# Side-chain changes in a minibinder against RelE

The target is the addiction module toxin RelE from Sphingomonadales.

Target sequence: MPTLKWTQQATDDLWAIDAWLEENASGEIALATLAAIRSRAYFLENFPHGGRPIGDGVRVLRVINTPHLIVYRLSGDGINILRVHHEREDWQIEL

Starting binder: MTEEERIFIKYAKKFKAFDKELAEIKDALRRGIDIPKNMRKLRELAKKYRATLKEFRDLLRAL

A model of the two together, with the target as the first chain:
């Protein structure tokens, strides 16, 4: 089974998502959203090619029932979660 | 095993426990079981979760 790792940038993304949801919704919604993101990342342990390829070994996977996307790279024995983006933020506008 | 890997393993266990407890609380709320108590449990879990996420982020940044 491939090992799932999160970059510092991805953990910062999670922290920013949590902070935004706590301020603009609730801590309960933040917890549930972050749990959904982790659950979707665990899906990749069984389906590492489940995300859409976007070049340079990078793939994007939608977190079902949330506005978030997981950006990850496959390597030898592992899955490296690079970023977690909001699909409607400036990142999506810039693409 | 690297220090980074040890941190990921330690906190993966913590987050799995949070996710399990969240699922139990959500199931109880969906079924209408003791709603005021389960809402309190959910709020307390969210506080602990945020503190744990901050610890995780801070540890990784210190590497």
């Amino acid at each position: 089974m491939p090992t799932l790792k999160w970059t510092q940038q991805a953990t910062d993304d999670l922290w920013a998502i949590d902070a935004w949801l706590e301020e603009n919704a609730s801590g309960e919604i933040a917890l549930a959203t972050l749990a959904a993101i982790r659950s979707r990342a665990y899906f990749l342990e069984n389906f590492p090619h489940g995300g859409r390829p976007i070049g340079d070994g990078v793939r994007v996977l939608r977190v079902i029932n949330t506005p978030h996307l997981i950006v990850y790279r496959l390597s030898g024995d592992g899955i490296n979660i690079l970023r977690v983006h909001h699909e409607r933020e400036d990142w999506q506008i810039e693409l | 095993m690297t220090e980074e890997e040890r941190i990921f393993i330690k906190y993966a266990k913590k987050f799995k426990a949070f996710d399990k407890e969240l699922a139990e609380i959500k199931d109880a709320l969906r079924r209408g079981i003791d709603i005021p108590k389960n809402m309190r449990k959910l709020r307390e879990l969210a506080k602990k979760y945020r503190a744990t996420l901050k610890e995780f982020r801070d540890l990784l940044r210190a590497l």

All structures and outcomes here are computed predictions, not measurements.

## F15E

Phe15, in the binder's first helix, lies against target Arg38. Changing it to glutamate reduces predicted binding. The mutant cannot be placed reliably on the target, but the result suggests that a ring covering the arginine serves better here than an opposite charge.

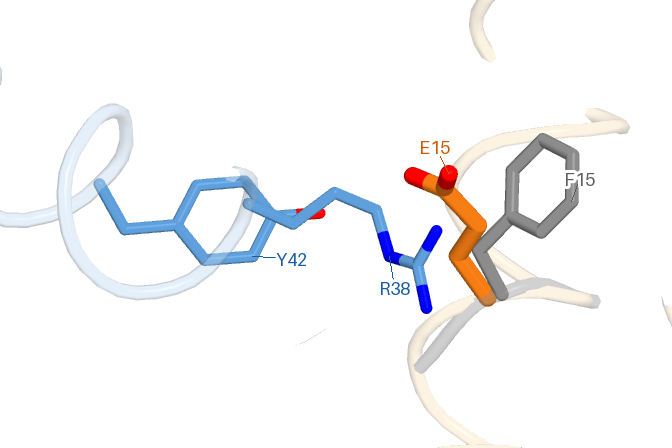
F15E overlaid on the parent's pose near target Arg38 and Tyr42, with the old side chain gray, the new one orange and target residues blue. Each close-up shows one of several predicted models, with close polar atoms joined by dashes; the description keeps to bonds found in a majority of the models.

## D19Y

Tyrosine replaces Asp19, a first-helix residue that forms a salt bridge with target Arg38. The predicted effect is negative. The mutant's position on the target is uncertain, and removal of the charge pair is a likely cause.

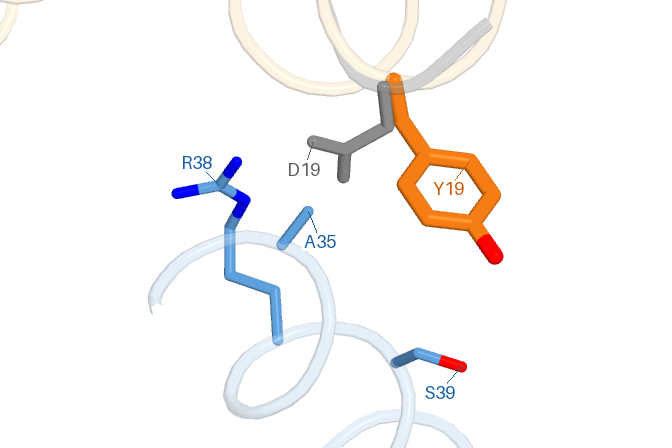
D19Y overlaid on the parent's pose, with target Ala35, Arg38 and Ser39.

## F18I

Phe18 of the first helix, which has no consistent contact with the target, becomes isoleucine. Predicted affinity rises sharply, and this mutant becomes the parent.

Ile18 only grazes target Leu31, but contacts appear elsewhere: binder Phe8, Lys16 and Phe56 meet target Lys5, Tyr42 and Trp6, respectively. The benefit is probably indirect, with the smaller side chain letting the helices settle better against the target.

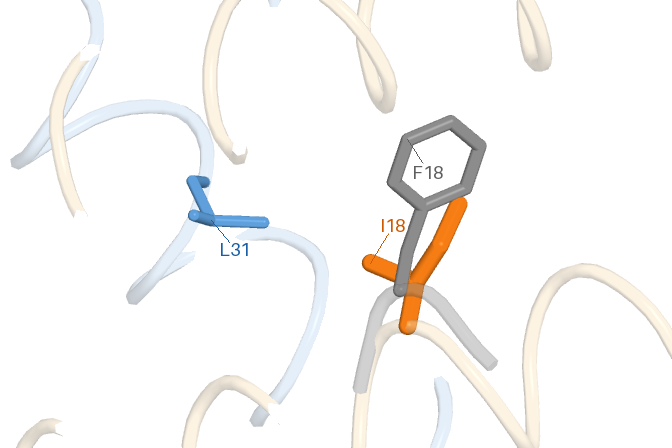
F18I beside target Leu31.

## A12L

Ala12, in the first helix, lightly brushes target Tyr42. Leucine in its place brings a large predicted loss. Leu12 finds no lasting partner, while binder Phe56 leaves target Trp6 and binder Leu60 leaves target Thr11. The branched side chain may disturb how the whole binder sits.

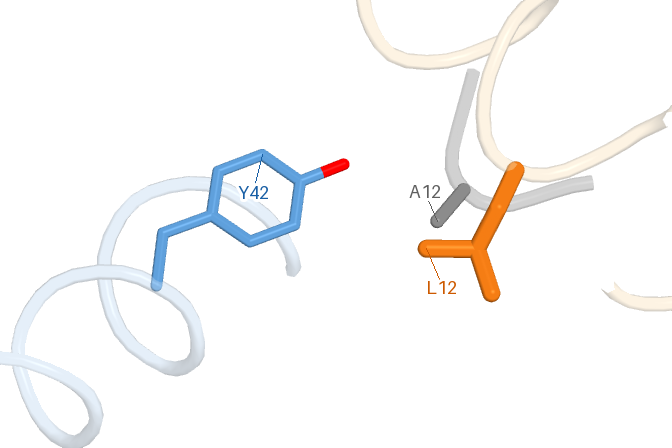
A12L beside target Tyr42.

## A12M

The same alanine, at the edge of target Tyr42, becomes methionine. Predicted binding is reduced. Met12 skims target Trp6 and Tyr42, and binder Ala46 reaches target Glu28. However, binder Phe8 parts from target Lys5, and binder Tyr49 loses its hydrogen bond and packing with target Arg38. A flexible chain may be less disruptive than leucine, yet added hydrophobic bulk still seems unhelpful.

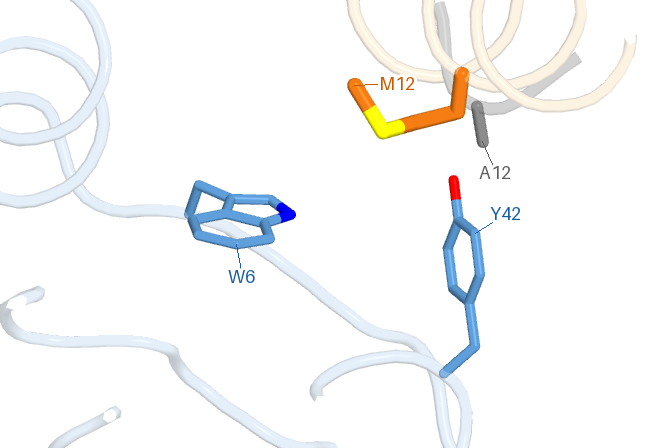
A12M with target Trp6 and Tyr42.

## L42V

In the binder's second helix, Leu42 rests against target Glu28. With valine here, predicted affinity falls steeply. Val42 still meets that glutamate, so the contacts do not explain the loss. Valine's shorter reach and lower helix propensity are possible causes.

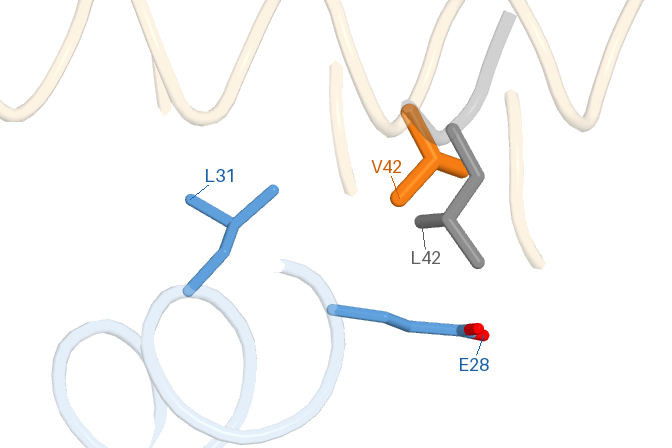
L42V with target Glu28 and Leu31.

## R50E

This change reverses the charge of Arg50, a second-helix residue lying against target Trp15 and Glu22. It is predicted to be very harmful. No dependable binding arrangement emerges. Glutamate would face the acidic target residues Asp18 and Glu22, both salt-bridge partners of the arginine in the starting design, so repulsion is plausible.

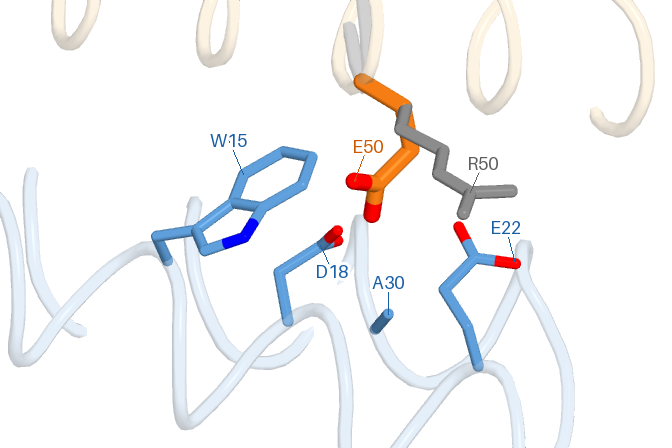
R50E overlaid on the parent's pose, with target Trp15, Asp18 and Glu22.

## D19Q

Binder Asp19, which in this parent touches target Ala35 and pairs with target Arg38, becomes glutamine. The predicted effect is strongly negative. As with tyrosine, the binder's placement is uncertain. Neither neutral residue stands in for aspartate, which suggests that its charge matters.

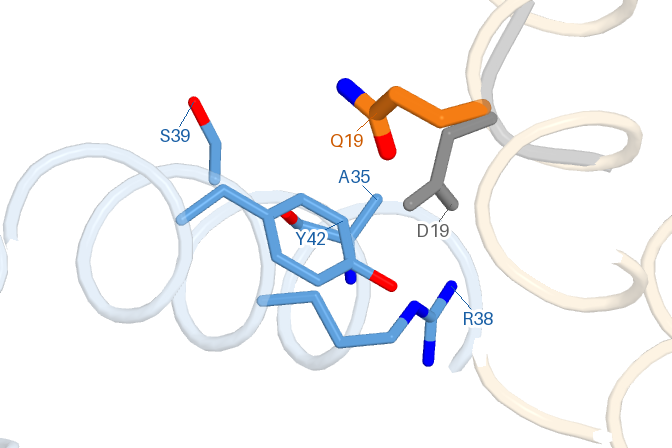
D19Q overlaid on the parent's pose, with target Ala35, Arg38, Ser39 and Tyr42.

## A12E

Glutamate replaces binder Ala12, the residue just within reach of target Tyr42. Predicted binding is essentially unchanged, and the parent keeps alanine. Glu12 sits near the like charge of target Glu45, while binder Arg57 gains contact with target Thr11. Size alone therefore seems not to govern this position; a polar chain may turn toward solvent where hydrophobic ones do not.

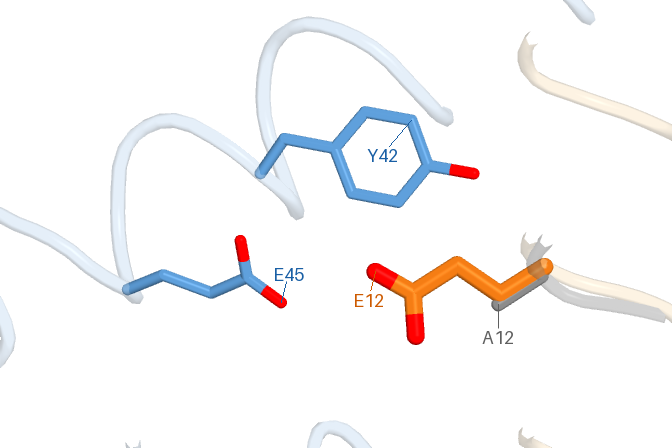
A12E with target Tyr42 and Glu45.

## R61N

Near the end of the second helix, binder Arg61 contacts target Gln8 and forms a salt bridge with target Asp12. Asparagine here is predicted to be harmless, though it is not carried forward.

Asn61 makes no steady contact. Elsewhere the interface shifts both ways: for example, binder Tyr49 gains a hydrogen bond to target Asp18, while binder Lys16 leaves target Tyr42. The salt bridge appears dispensable, perhaps because it is peripheral.

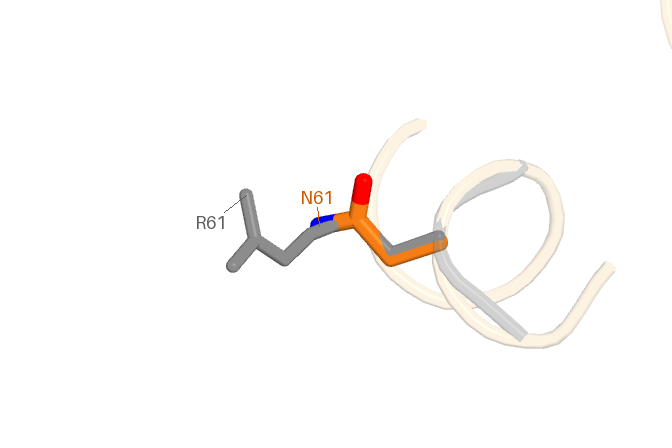
R61N with the parent overlaid on the mutant's pose and no target residue near enough to draw.

## F8N

Phe8, in the first helix, lies against Lys5 and Trp6 of a target strand. The change to asparagine gives a large predicted gain, and the mutant becomes the parent, carrying F18I as well.

Asn8 keeps the Lys5 contact and hydrogen-bonds to the backbone of target Trp6. Binder Glu4 takes over from binder Glu5 as the salt-bridge partner of target Lys5, and binder Arg57 reaches target Thr11. An exposed strand backbone offers polar groups that a phenyl ring cannot satisfy, which likely favors the small amide.

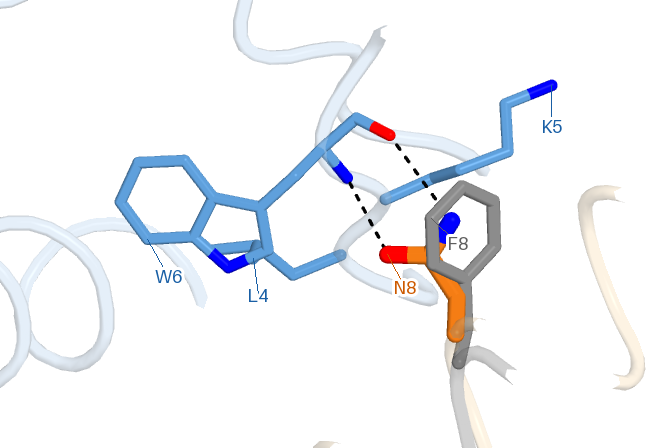
F8N with target Leu4, Lys5 and Trp6.

## A46W

Tryptophan replaces Ala46, where the second helix meets target Gly27 and Leu31. Predicted affinity falls. Trp46 keeps both contacts and adds hydrogen bonds to target Glu22 and the Gly27 backbone, while target Asp18 trades contact with binder Leu53 for binder Tyr49. The added contacts do not explain the loss; fitting a large ring into an alanine's space may cost more than they return.

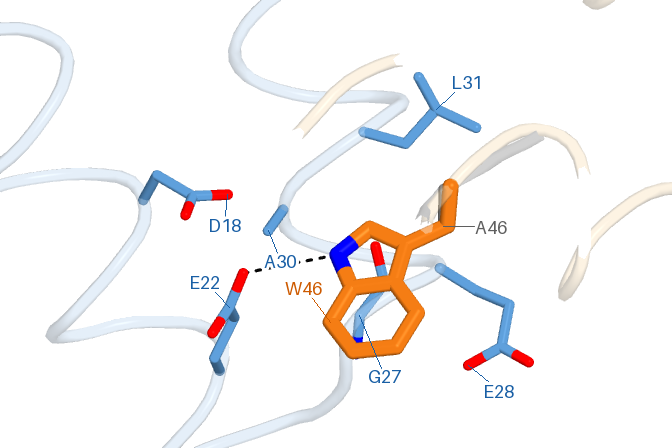
A46W among target Asp18, Glu22, Gly27 and Leu31.

## L53Y

Leu53 of the second helix, nestled against target Leu14, Trp15 and Asp18, becomes tyrosine. Predicted binding is greatly reduced. Tyr53 retains Leu14 and Trp15, loses Asp18 and hydrogen-bonds to the backbone of target Thr11. The long, rigid ring probably fits too poorly for that bond to compensate.

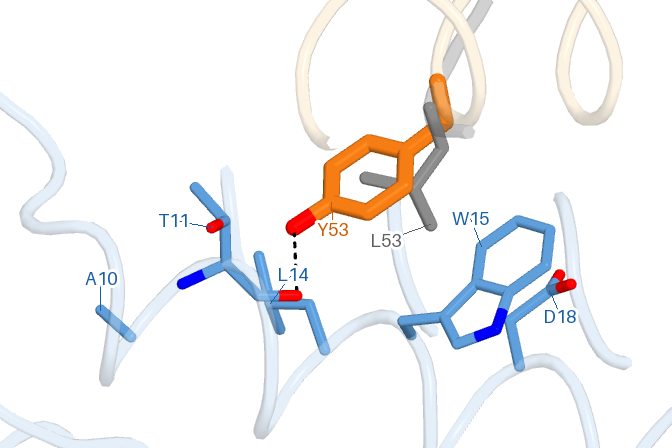
L53Y with target Thr11, Leu14, Trp15 and Asp18.

## R43L

Arg43, in the second helix, leans on target Glu28. Leucine leaves predicted binding about the same and is not adopted. Leu43 keeps the contact, suggesting that charge matters little here. Binder Leu53 loses touch with target Asp18 at no evident cost.

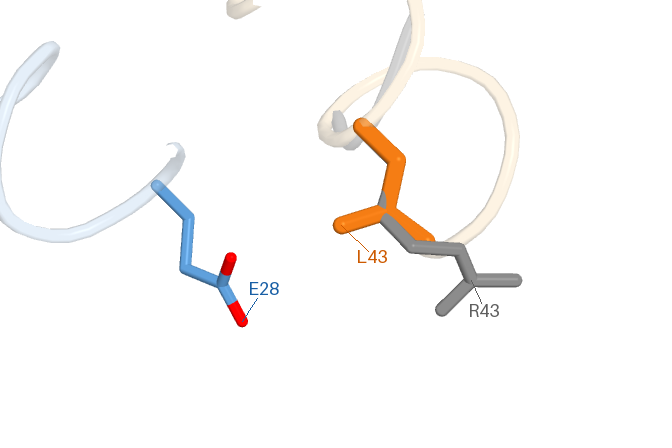
R43L beside target Glu28.

## L53F

Phenylalanine now takes the place of binder Leu53 against target Leu14, Trp15 and Asp18. The result is a predicted loss. Like tyrosine, Phe53 contacts target Thr11, Leu14 and Trp15 but not Asp18. Since R43L sheds that last contact harmlessly, aromatic shape is the likelier problem, and tyrosine's hydroxyl may aggravate it.

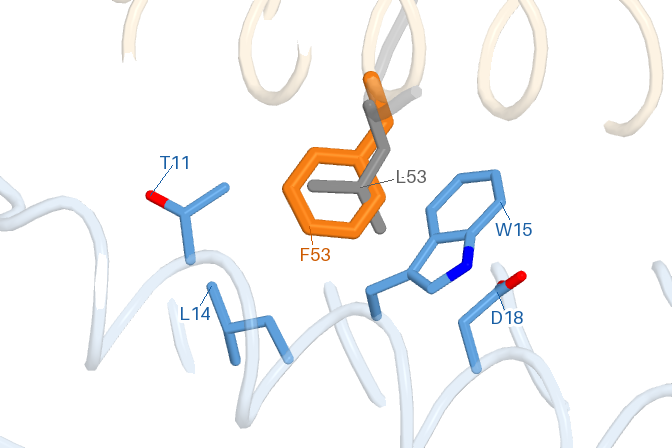
L53F with target Thr11, Leu14, Trp15 and Asp18.

## E5Q

Glu5 of the first helix, now only in glancing contact with target Lys5, becomes glutamine. The predicted effect is neutral, and the parent stands. Gln5 makes the same faint contact, and the charge is presumably spare because binder Glu4 holds the salt bridge.

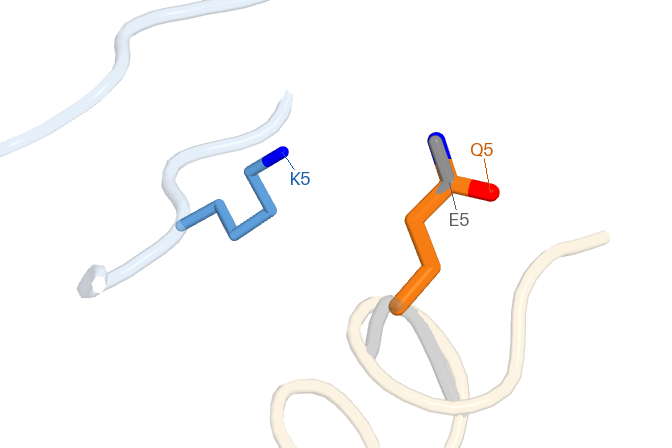
E5Q beside target Lys5.

## Y49D

Tyr49, in the second helix, spans target Leu31, Leu34 and Arg38. With aspartate here, predicted binding is improved, and the change joins F18I and F8N in the parent.

Asp49 gives up Leu34, keeps Leu31 and forms a salt bridge with target Arg38. Binder Asp19 also comes against target Ala35, while binder Leu53 leaves target Asp18. The new charge pair seems to outweigh both the lost ring and the nearby negative charge of target Asp18.

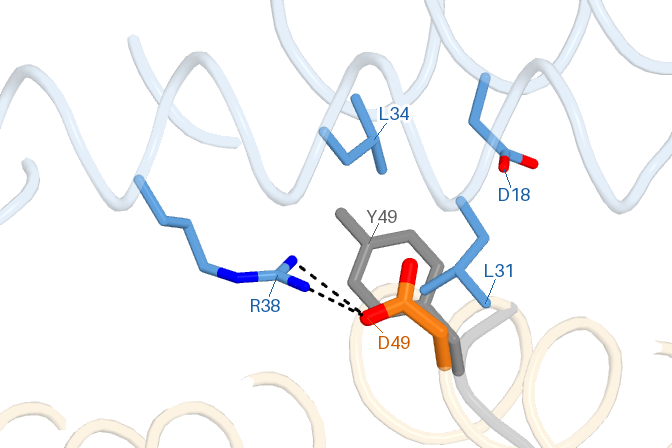
Y49D with target Asp18, Leu31, Leu34 and Arg38.

## E5Q in the Y49D background

Binder Glu5, still at the fringe of target Lys5, becomes glutamine in the new parent. Predicted affinity holds roughly level, and glutamate is retained. Gln5 just reaches target Lys5 and Asp77, consistent with a minor role.

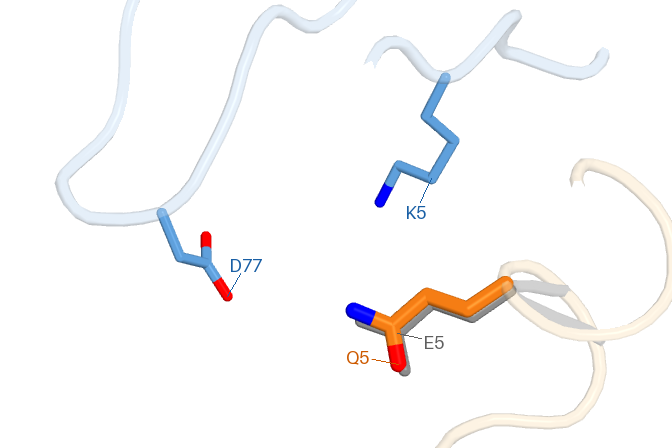
E5Q with target Lys5 and Asp77.

## F8N, F18I and Y49D together

The best design of the series carries these three changes. Its predicted binding is much improved over the start, and its interface is modelled with confidence.

Final binder: MTEEERINIKYAKKFKAIDKELAEIKDALRRGIDIPKNMRKLRELAKKDRATLKEFRDLLRAL

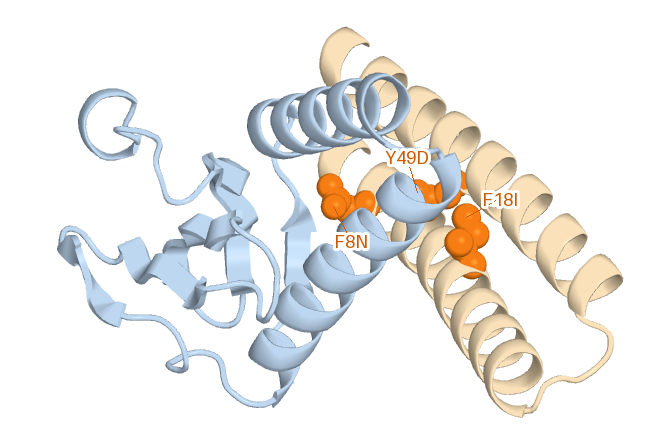
The final complex, with the target pale blue, the binder pale orange and side chains that differ from the start as orange spheres.

Around target Arg38, the predictions favor a ring at binder position 15 and aspartates at 19 and 49. At the target's strand, they favor a small amide at binder position 8 for the Trp6 backbone, with binder Glu4 pairing with target Lys5. Isoleucine is preferred to phenylalanine at binder position 18, despite little direct contact.

On the binder's second helix, they favor leucine at 42 against target Glu28, a small residue at 46 against target Gly27 and Leu31, arginine at 50 beside target Trp15, Asp18 and Glu22, and leucine at 53 against target Leu14 and Trp15. Binder positions 5, 43 and 61 tolerate the changes tried.

The predictions disfavor glutamate at binder positions 15 and 50, neutral replacements at 19, larger hydrophobic residues at 12, valine at 42, and aromatic bulk at 46 or 53, even where that bulk adds hydrogen bonds.